# A nanobody against a Chitinophagaceae DNA-binding protein

## How the starting design sits

We begin with a nanobody of 126 residues whose three CDR loops rest against the strands and connecting loops of a DNA-binding protein from Chitinophagaceae. All the structures and binding outcomes here come from computational prediction, not from measurement.

The target, which may be one domain of the protein: MCKFITVALAAMITSFSVSAQTKITPDEAAKHIGDSVIVCGKIFGGRYFDKGENKITLLNMGAAYPQSPLTIVIEEAGRKNFTLKPEEFYTDKEVCISGVIKEFKGKPQIIVAKEADIVVKK

The starting nanobody, numbered sequentially rather than by an antibody scheme: QVQLQESGGGLVQAGGSLRLSCAASERLSDDYSVGWFRQGPGKEREFAAAINFYDDSTYYADSVKGRFTISRDNDKNTVYLQMNSLKPDDTAVYYCAAGGISNPYIPLTEKDADYWGQGTQVTVSS

Backbone model:
Amino acid sequence: MCKFITVALAAMITSFSVSAQTKITPDEAAKHIGDSVIVCGKIFGGRYFDKGENKITLLNMGAAYPQSPLTIVIEEAGRKNFTLKPEEFYTDKEVCISGVIKEFKGKPQIIVAKEADIVVKK
Amino acid sequence: QVQLQESGGGLVQAGGSLRLSCAASERLSDDYSVGWFRQGPGKEREFAAAINFYDDSTYYADSVKGRFTISRDNDKNTVYLQMNSLKPDDTAVYYCAAGGISNPYIPLTEKDADYWGQGTQVTVSS
Repeated sequence: MCKFITVALAAMITSFSVSAQTKITPDEAAKHIGDSVIVCGKIFGGRYFDKGENKITLLNMGAAYPQSPLTIVIEEAGRKNFTLKPEEFYTDKEVCISGVIKEFKGKPQIIVAKEADIVVKK
Repeated sequence: QVQLQESGGGLVQAGGSLRLSCAASERLSDDYSVGWFRQGPGKEREFAAAINFYDDSTYYADSVKGRFTISRDNDKNTVYLQMNSLKPDDTAVYYCAAGGISNPYIPLTEKDADYWGQGTQVTVSS
């Protein structure tokens, strides 16, 4: 008769740290300063500031300027990774953006570096 | 073409206050930034304060932070510089300047300033 040596299946409860990003709307951005989020909403417009050496691209997410609750920032180094003009192409599109909510002078923003960071919803 | 006219300069004792006004000859769009530069005796002209009209962000030189406040009244096409707790080192000619925004996260620079007022003298006696 074989001994049942049941190797006790040690239920190793491995705590998987699931790094799930919180999904938010643009209006919630101010409550998530410092958080990595997925934000989905409409781009209402944008502007490329291209005068001088310190160029920048801004998109207004969630409402039209100046009431926009979230600004999408494309630094000039990142703009070269776009094959389209972001301020023209994304206007009036519903998008999802993954990133860290930052704050500049009390205004929430997300910095994106490439087209893949902005996913257009179908 | 935009013309800028400063007013409100004068003589004031240390610790006192003045309000400078910069009236623009026409309404400036949200493509513009307006600021104040100052030149003290024997010194180079330096940045003091600016407001960009894109999002109303304000910028201050370290030497004036907490004492000076820039604001605007769009109905009057006017930008104000409220100067409190004035020191003798604040003695300068104050110039209003305006220019198209090159980056709204950076204060107006002299290089980007297309329009300048004639200057108004501020003298702070000890």

In CDR1, Asp31 forms a salt bridge with the target's Arg47. In CDR2, Tyr54 lies against the target's Arg47, Phe49, Leu58 and Tyr65, with a backbone hydrogen bond to Tyr65. Binder Asp55 pairs with target Lys107, while binder Thr58 and Tyr59 meet target Lys105.

CDR3, from Ile101 to Ile106, covers the target's Phe49, Lys51, Asn54 and Ile56. Its Tyr105 reaches across the target's Ile56, Leu58, Val73 and Phe104 and hydrogen-bonds to Gln109.

Each step makes one or more substitutions in the nanobody and is compared with the working design, the best one so far.

## CDR3 and the surface around Phe49 and Lys51

In step 1, Ser102→Gln in CDR3 is predicted to be tolerated, with no real change. Serine rests against the target's Lys51. Glutamine keeps that contact and adds a hydrogen bond to the backbone of target Gly52. The bond brings no evident gain, perhaps because water serves an exposed loop just as well. We keep the serine.

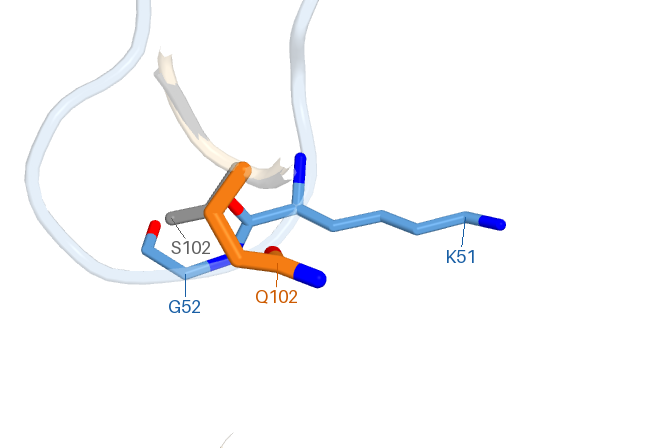
Ser102→Gln beside target Lys51 and Gly52, with the old side chain in gray, the new one in orange and target residues in blue. Dashes in these pictures mark polar contacts in a single prediction; the text counts only contacts that most of the models share.

Step 2 combines Tyr54→Ser in CDR2 with Gly100→Glu and Ser102→Phe in CDR3, giving a poorer predicted binder. The variant cannot be placed reliably on the target, so we can reason only from the old contacts. Serine gives up the ring that spans the target's Arg47, Phe49, Leu58 and Tyr65, while the other two substitutions add charge and bulk near target Lys51. Any of them could be responsible.

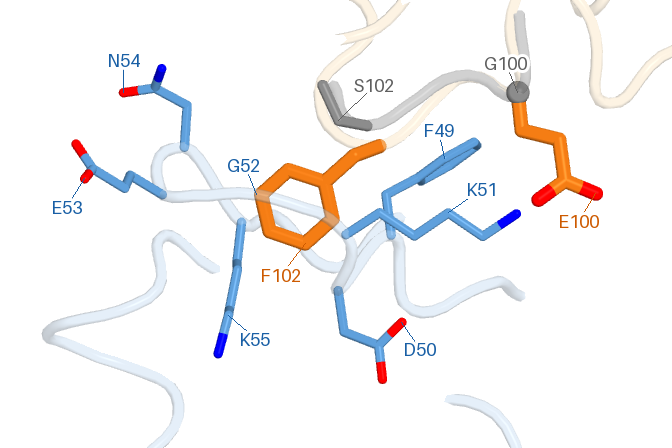
Ser102→Phe and Gly100→Glu laid onto the earlier design's pose, near target Phe49 and the stretch from Asp50 to Lys55.

Step 3, with Ser102→Thr, Asn103→Ser and Pro104→Leu, is expected to hurt, and the binding position becomes uncertain. In the working design, Asn103 hydrogen-bonds to the backbone of target Asn54 and touches Ile56, and Pro104 sits on target Phe49 and Ile56. A shorter side chain may miss that bond, and removing proline may loosen the loop, though the effects cannot be separated.

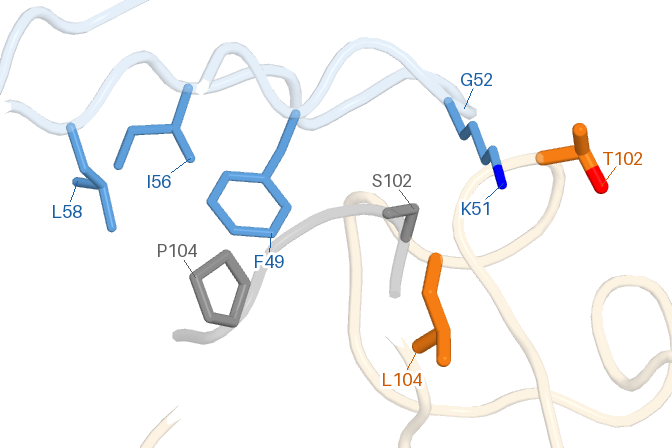
Ser102→Thr and Pro104→Leu laid onto the earlier design's pose, with target Phe49, Lys51, Gly52, Ile56 and Leu58.

Step 4 makes Tyr105→Pro alone, and it is predicted to be damaging. No dependable arrangement of the complex emerges. Tyrosine offers a broad ring to the target's Ile56, Leu58, Val73 and Phe104, and a hydroxyl suited to bonding with Gln109. Proline has neither and also constrains the backbone, so lost contact and altered loop shape are both plausible causes.

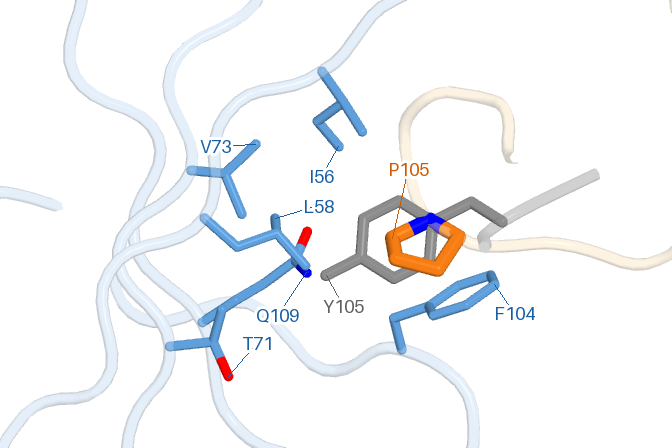
Tyr105→Pro among target Ile56, Leu58, Val73, Phe104 and Gln109.

Ser102→Ala, in step 5, is predicted to be tolerated and leaves things about level. Alanine touches the target's Lys51 just as serine does, which suggests that the serine hydroxyl contributes little. The starting sequence remains the working design.

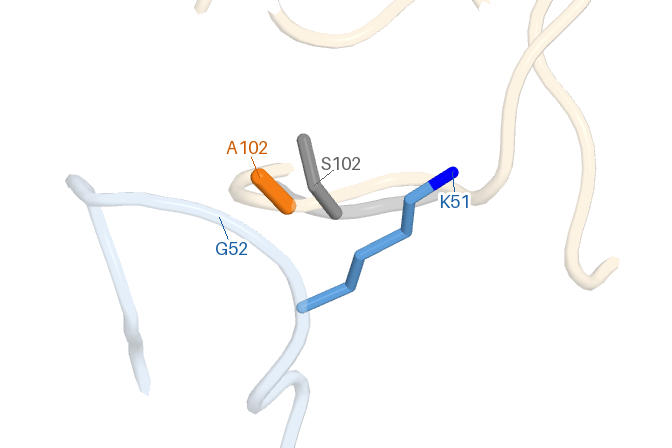
Ser102→Ala next to target Lys51 and Gly52.

## Charged and aromatic contacts across the loops

Step 6 brings Asp30→Tyr and Asp31→Tyr in CDR1 together with Thr58→Gln in CDR2, and the set is expected to hurt. Its placement is unresolved. Asp30 only grazes the target's Arg47 and Tyr65, but Asp31 makes the salt bridge to Arg47, which a neutral tyrosine cannot replace. That is one possible cost. Thr58 has a backbone hydrogen bond to target Lys105, and we cannot tell whether it survives.

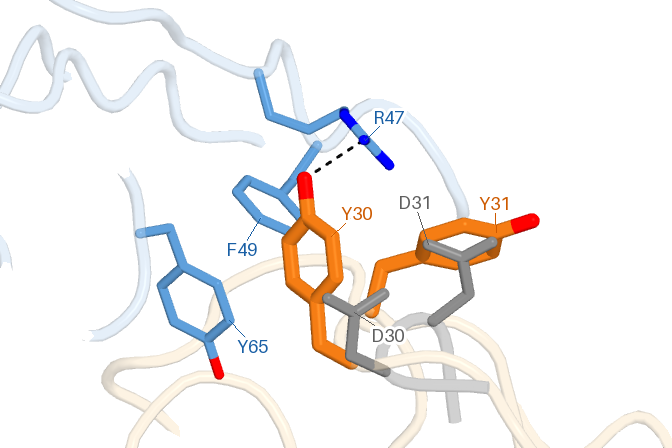
Asp30→Tyr and Asp31→Tyr near target Arg47, Phe49 and Tyr65.

With Asp55→Glu, Pro104→Ile and Tyr105→Ala, step 7 yields a poorer predicted binder, again without a trustworthy docked structure. Glutamate retains the charge that Asp55 presents to the target's Lys107, at a longer reach. The CDR3 substitutions remove the proline over target Phe49 and Ile56 and most of the neighbouring tyrosine. Losing that ring would fit step 4, but it is not isolated here.

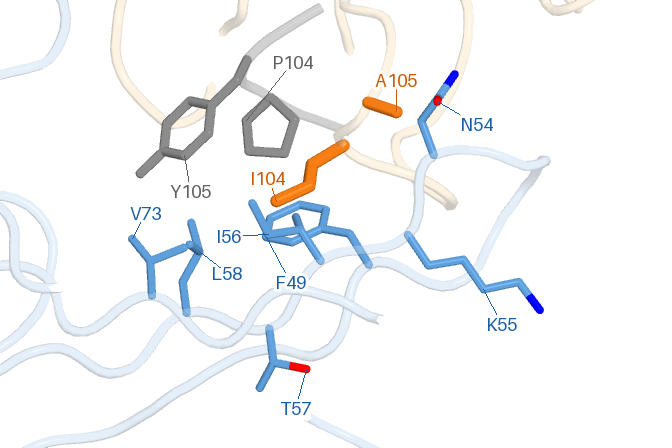
Tyr105→Ala and Pro104→Ile laid onto the earlier design's pose, with target Phe49, Ile56, Leu58 and Val73.

In step 8, Ser102→Tyr is predicted to be damaging. Where serine sits against the target's Lys51, the tyrosine variant finds no well-defined fit. Alanine and glutamine are both accepted here, so the likely difficulty is a large, rigid ring close to the target's loop. The phenylalanine in step 2 may have the same problem.

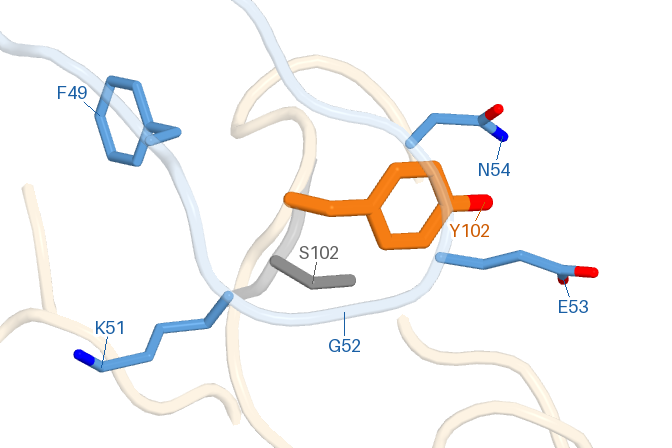
Ser102→Tyr beside target Phe49 and the loop from Lys51 to Asn54.

Step 9 tries Tyr54→Phe, Ile101→Met and Asn103→Ser, which together are expected to hurt. The prediction does not settle on a binding position. Phenylalanine keeps the ring of Tyr54 but drops its hydroxyl, methionine replaces a branched contact with target Phe49 by a flexible one, and serine shortens the side chain facing target Asn54. These modest changes share the blame, and the working design is still the original.

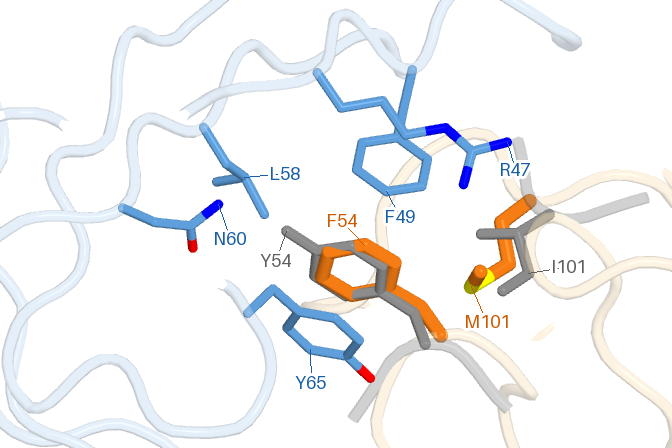
Tyr54→Phe and Ile101→Met with target Arg47, Phe49, Leu58, Asn60 and Tyr65.

## Near the target's Lys51, Phe104 and Lys107

Step 10, Gly100→Lys in CDR3, is predicted to be advantageous. Glycine makes only glancing contact with the target's Lys51, and the same is true of lysine, so the contacts do not explain the gain. Replacing a flexible glycine might steady the loop, but that is conjecture. Lys100 joins the working design.

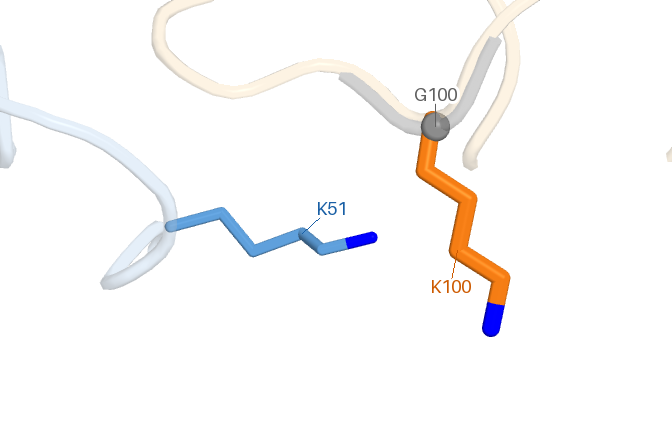
Gly100→Lys near target Lys51.

Step 11 makes Asp55→Leu in CDR2, and the result is a far better predicted binder. Aspartate has a salt bridge and a backbone hydrogen bond with the target's Lys107. Leucine gives up both and leans on target Phe104 instead. An exposed ion pair often earns little, because its partners must shed water, so covering an aromatic ring with a nonpolar side chain may be worth more.

The interface also shifts elsewhere. Binder Asp30 trades a salt bridge it had by now formed with target Arg47 for a hydrogen bond to Tyr65, and binder Tyr54 loses contact with Arg47. The benefit may therefore extend beyond one new contact. We carry Leu55 forward.

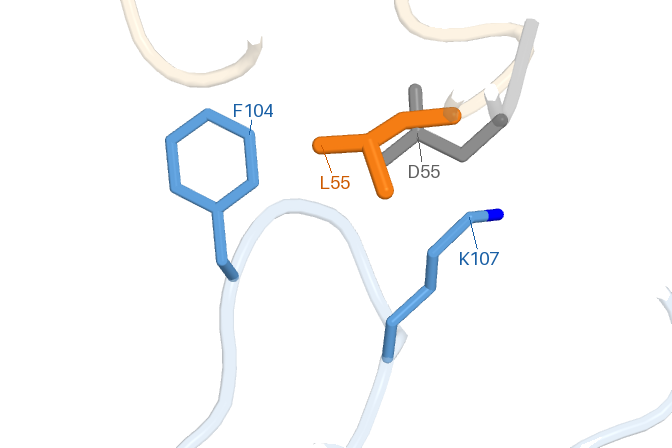
Asp55→Leu with target Phe104 and Lys107.

Phe53→Leu, Asn103→Pro and Pro104→Ile make up step 12, which is predicted to be severely damaging. The nanobody no longer has a credible position on the target. Its Phe53 only brushes target Tyr65, whereas Asn103 bonds to the target's Asn54 backbone and Pro104 rests on Phe49. Proline cannot donate that hydrogen bond, and moving it one place along may reshape CDR3. We keep none of the three.

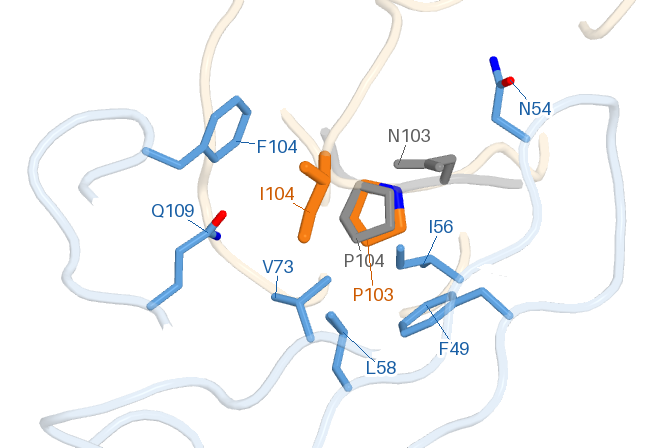
Pro104→Ile and Asn103→Pro with target Phe49, Asn54, Ile56 and Leu58.

## The Arg47–Tyr65 edge and the Phe104–Lys107 loop

Step 13 tests Asp30→Phe alone, and it is expected to hurt. Aspartate both touches the target's Tyr65 and hydrogen-bonds to it. Phenylalanine keeps only the touch, which in this setting apparently does not repay the lost bond. Asp30 stays.

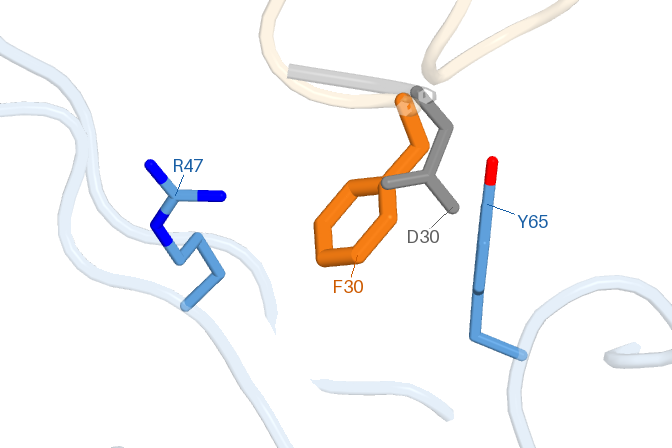
Asp30→Phe near target Arg47 and Tyr65.

In step 14, Asp31→Trp, Asn103→Val and Tyr105→Ser produce a much poorer predicted binder, whose orientation is left in doubt. Three interactions are at stake: the salt bridge to target Arg47, the hydrogen bond to target Asn54, and the ring over the target's hydrophobic patch. The new side chains are ill suited to those roles, though we cannot apportion the loss.

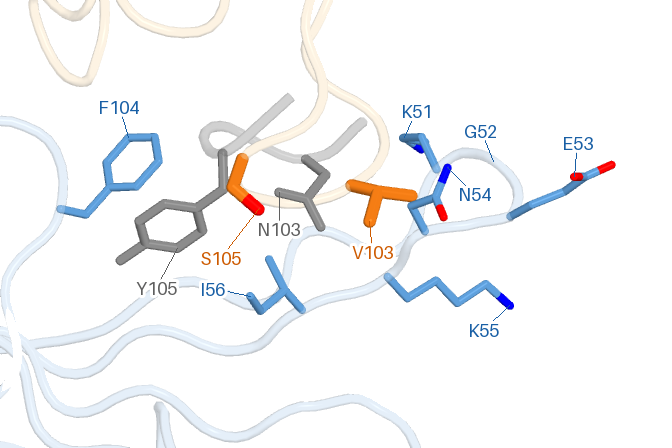
Tyr105→Ser and Asn103→Val laid onto the earlier design's pose, with target Lys51 through Ile56 and Phe104.

Step 15 joins Asp30→Phe with Ser57→Val and Ile101→Val, and the combination is predicted to be advantageous. Phe30 again lacks the bond to target Tyr65, but now lies against both Tyr65 and Arg47. In CDR2, serine touches only target Lys105, while valine reaches Phe104, Lys105 and Lys107, plausibly fitting against the ring and the lysines' nonpolar stems. Val101 retains just a light contact with target Phe49.

Other binder residues adjust. Asp56 gains a salt bridge to target Lys107, and Asp31 adds close contact with Arg47. Tyr54 leaves target Tyr65 and hydrogen-bonds to Asn60, while Leu55 comes off Phe104. Since Phe30 alone is unfavorable, the gain probably depends on one or both valines, or on the combination. All three enter the working design.

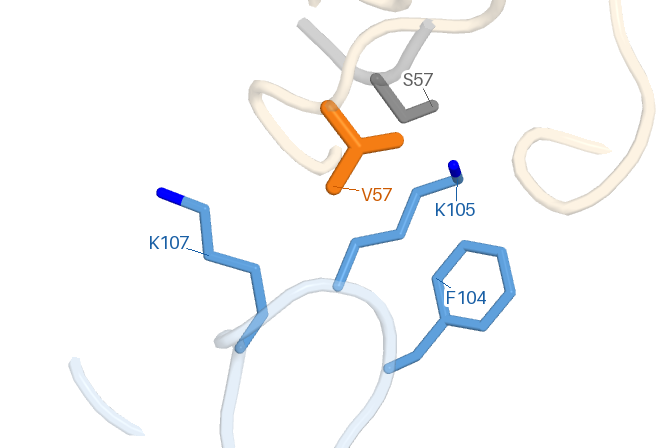
Ser57→Val with target Phe104, Lys105 and Lys107.

Step 16, with Phe30→Ile, Tyr54→Asn and Val57→Ile, is expected to hurt badly. Ile30 keeps target Tyr65 but loses Arg47. The binder's new Asn54 keeps target Phe49 but loses Leu58 and the bond to Asn60. Ile57 holds target Phe104 and Lys105 but not Lys107.

Binder Leu55 gains a backbone hydrogen bond to Lys107, but the Asp56 salt bridge disappears, and binder Asp31 and Tyr105 fit less closely against Arg47 and Gln109, respectively. Removing two rings seems to thin the interface, although no single substitution can be blamed. The working design stands.

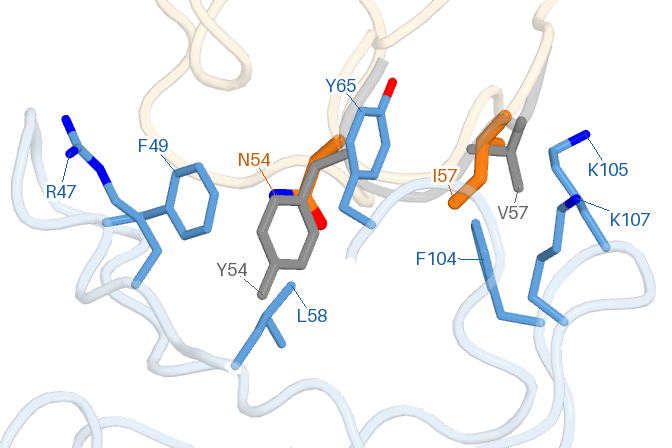
Tyr54→Asn and Val57→Ile with target Phe49, Leu58, Phe104, Lys105 and Lys107.

## What the target asks of a binder

The best design is the one from step 15, carrying Asp30→Phe, Asp55→Leu, Ser57→Val, Gly100→Lys and Ile101→Val. It is a far better predicted binder than the start, and its interface is modelled with confidence. That model also shows hydrogen bonds from framework Arg72 to target Tyr65 and, through the backbone, between binder Lys100 and target Lys51.

Its sequence: QVQLQESGGGLVQAGGSLRLSCAASERLSFDYSVGWFRQGPGKEREFAAAINFYLDVTYYADSVKGRFTISRDNDKNTVYLQMNSLKPDDTAVYYCAAGKVSNPYIPLTEKDADYWGQGTQVTVSS

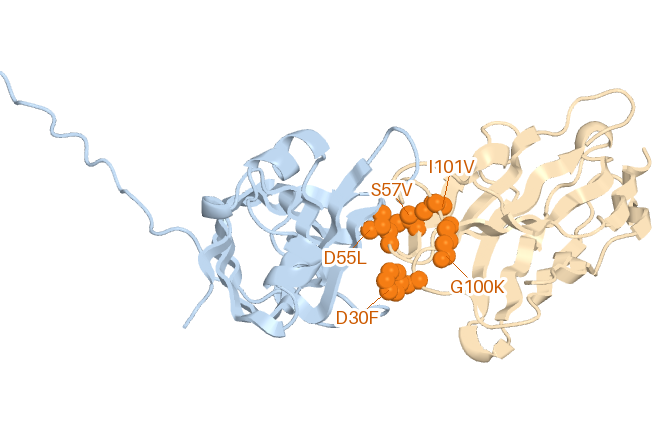
The whole final complex, with the target in pale blue, the binder in pale orange and the side chains that differ from the start as orange spheres.

The predictions favor covering the target's Phe49, Ile56, Leu58 and Phe104 with rings that also meet the polar rim. Binder Tyr105 does this while bonding to Gln109, and Tyr54 while bonding to Asn60. Asn103 and Pro104 supply a hydrogen bond and a rigid nonpolar surface alongside. Every variant altering these four fares worse, though only Tyr105 is tested alone.

Near the target's Phe104 and Lys107, the predictions favor leucine over aspartate at binder position 55 and, within a combination, valine at 57. Acidic residues at 31 and 56 meet the target's Arg47 and Lys107. Lysine is preferred to glycine at 100 for reasons that remain unclear, and phenylalanine at 30 appears in an improved design only alongside the two valines.

The predictions argue against a bulky ring at 102, where serine, alanine and glutamine all serve, against stripping away the interface tyrosines, and against rebuilding CDR3 around Asn103 and Pro104.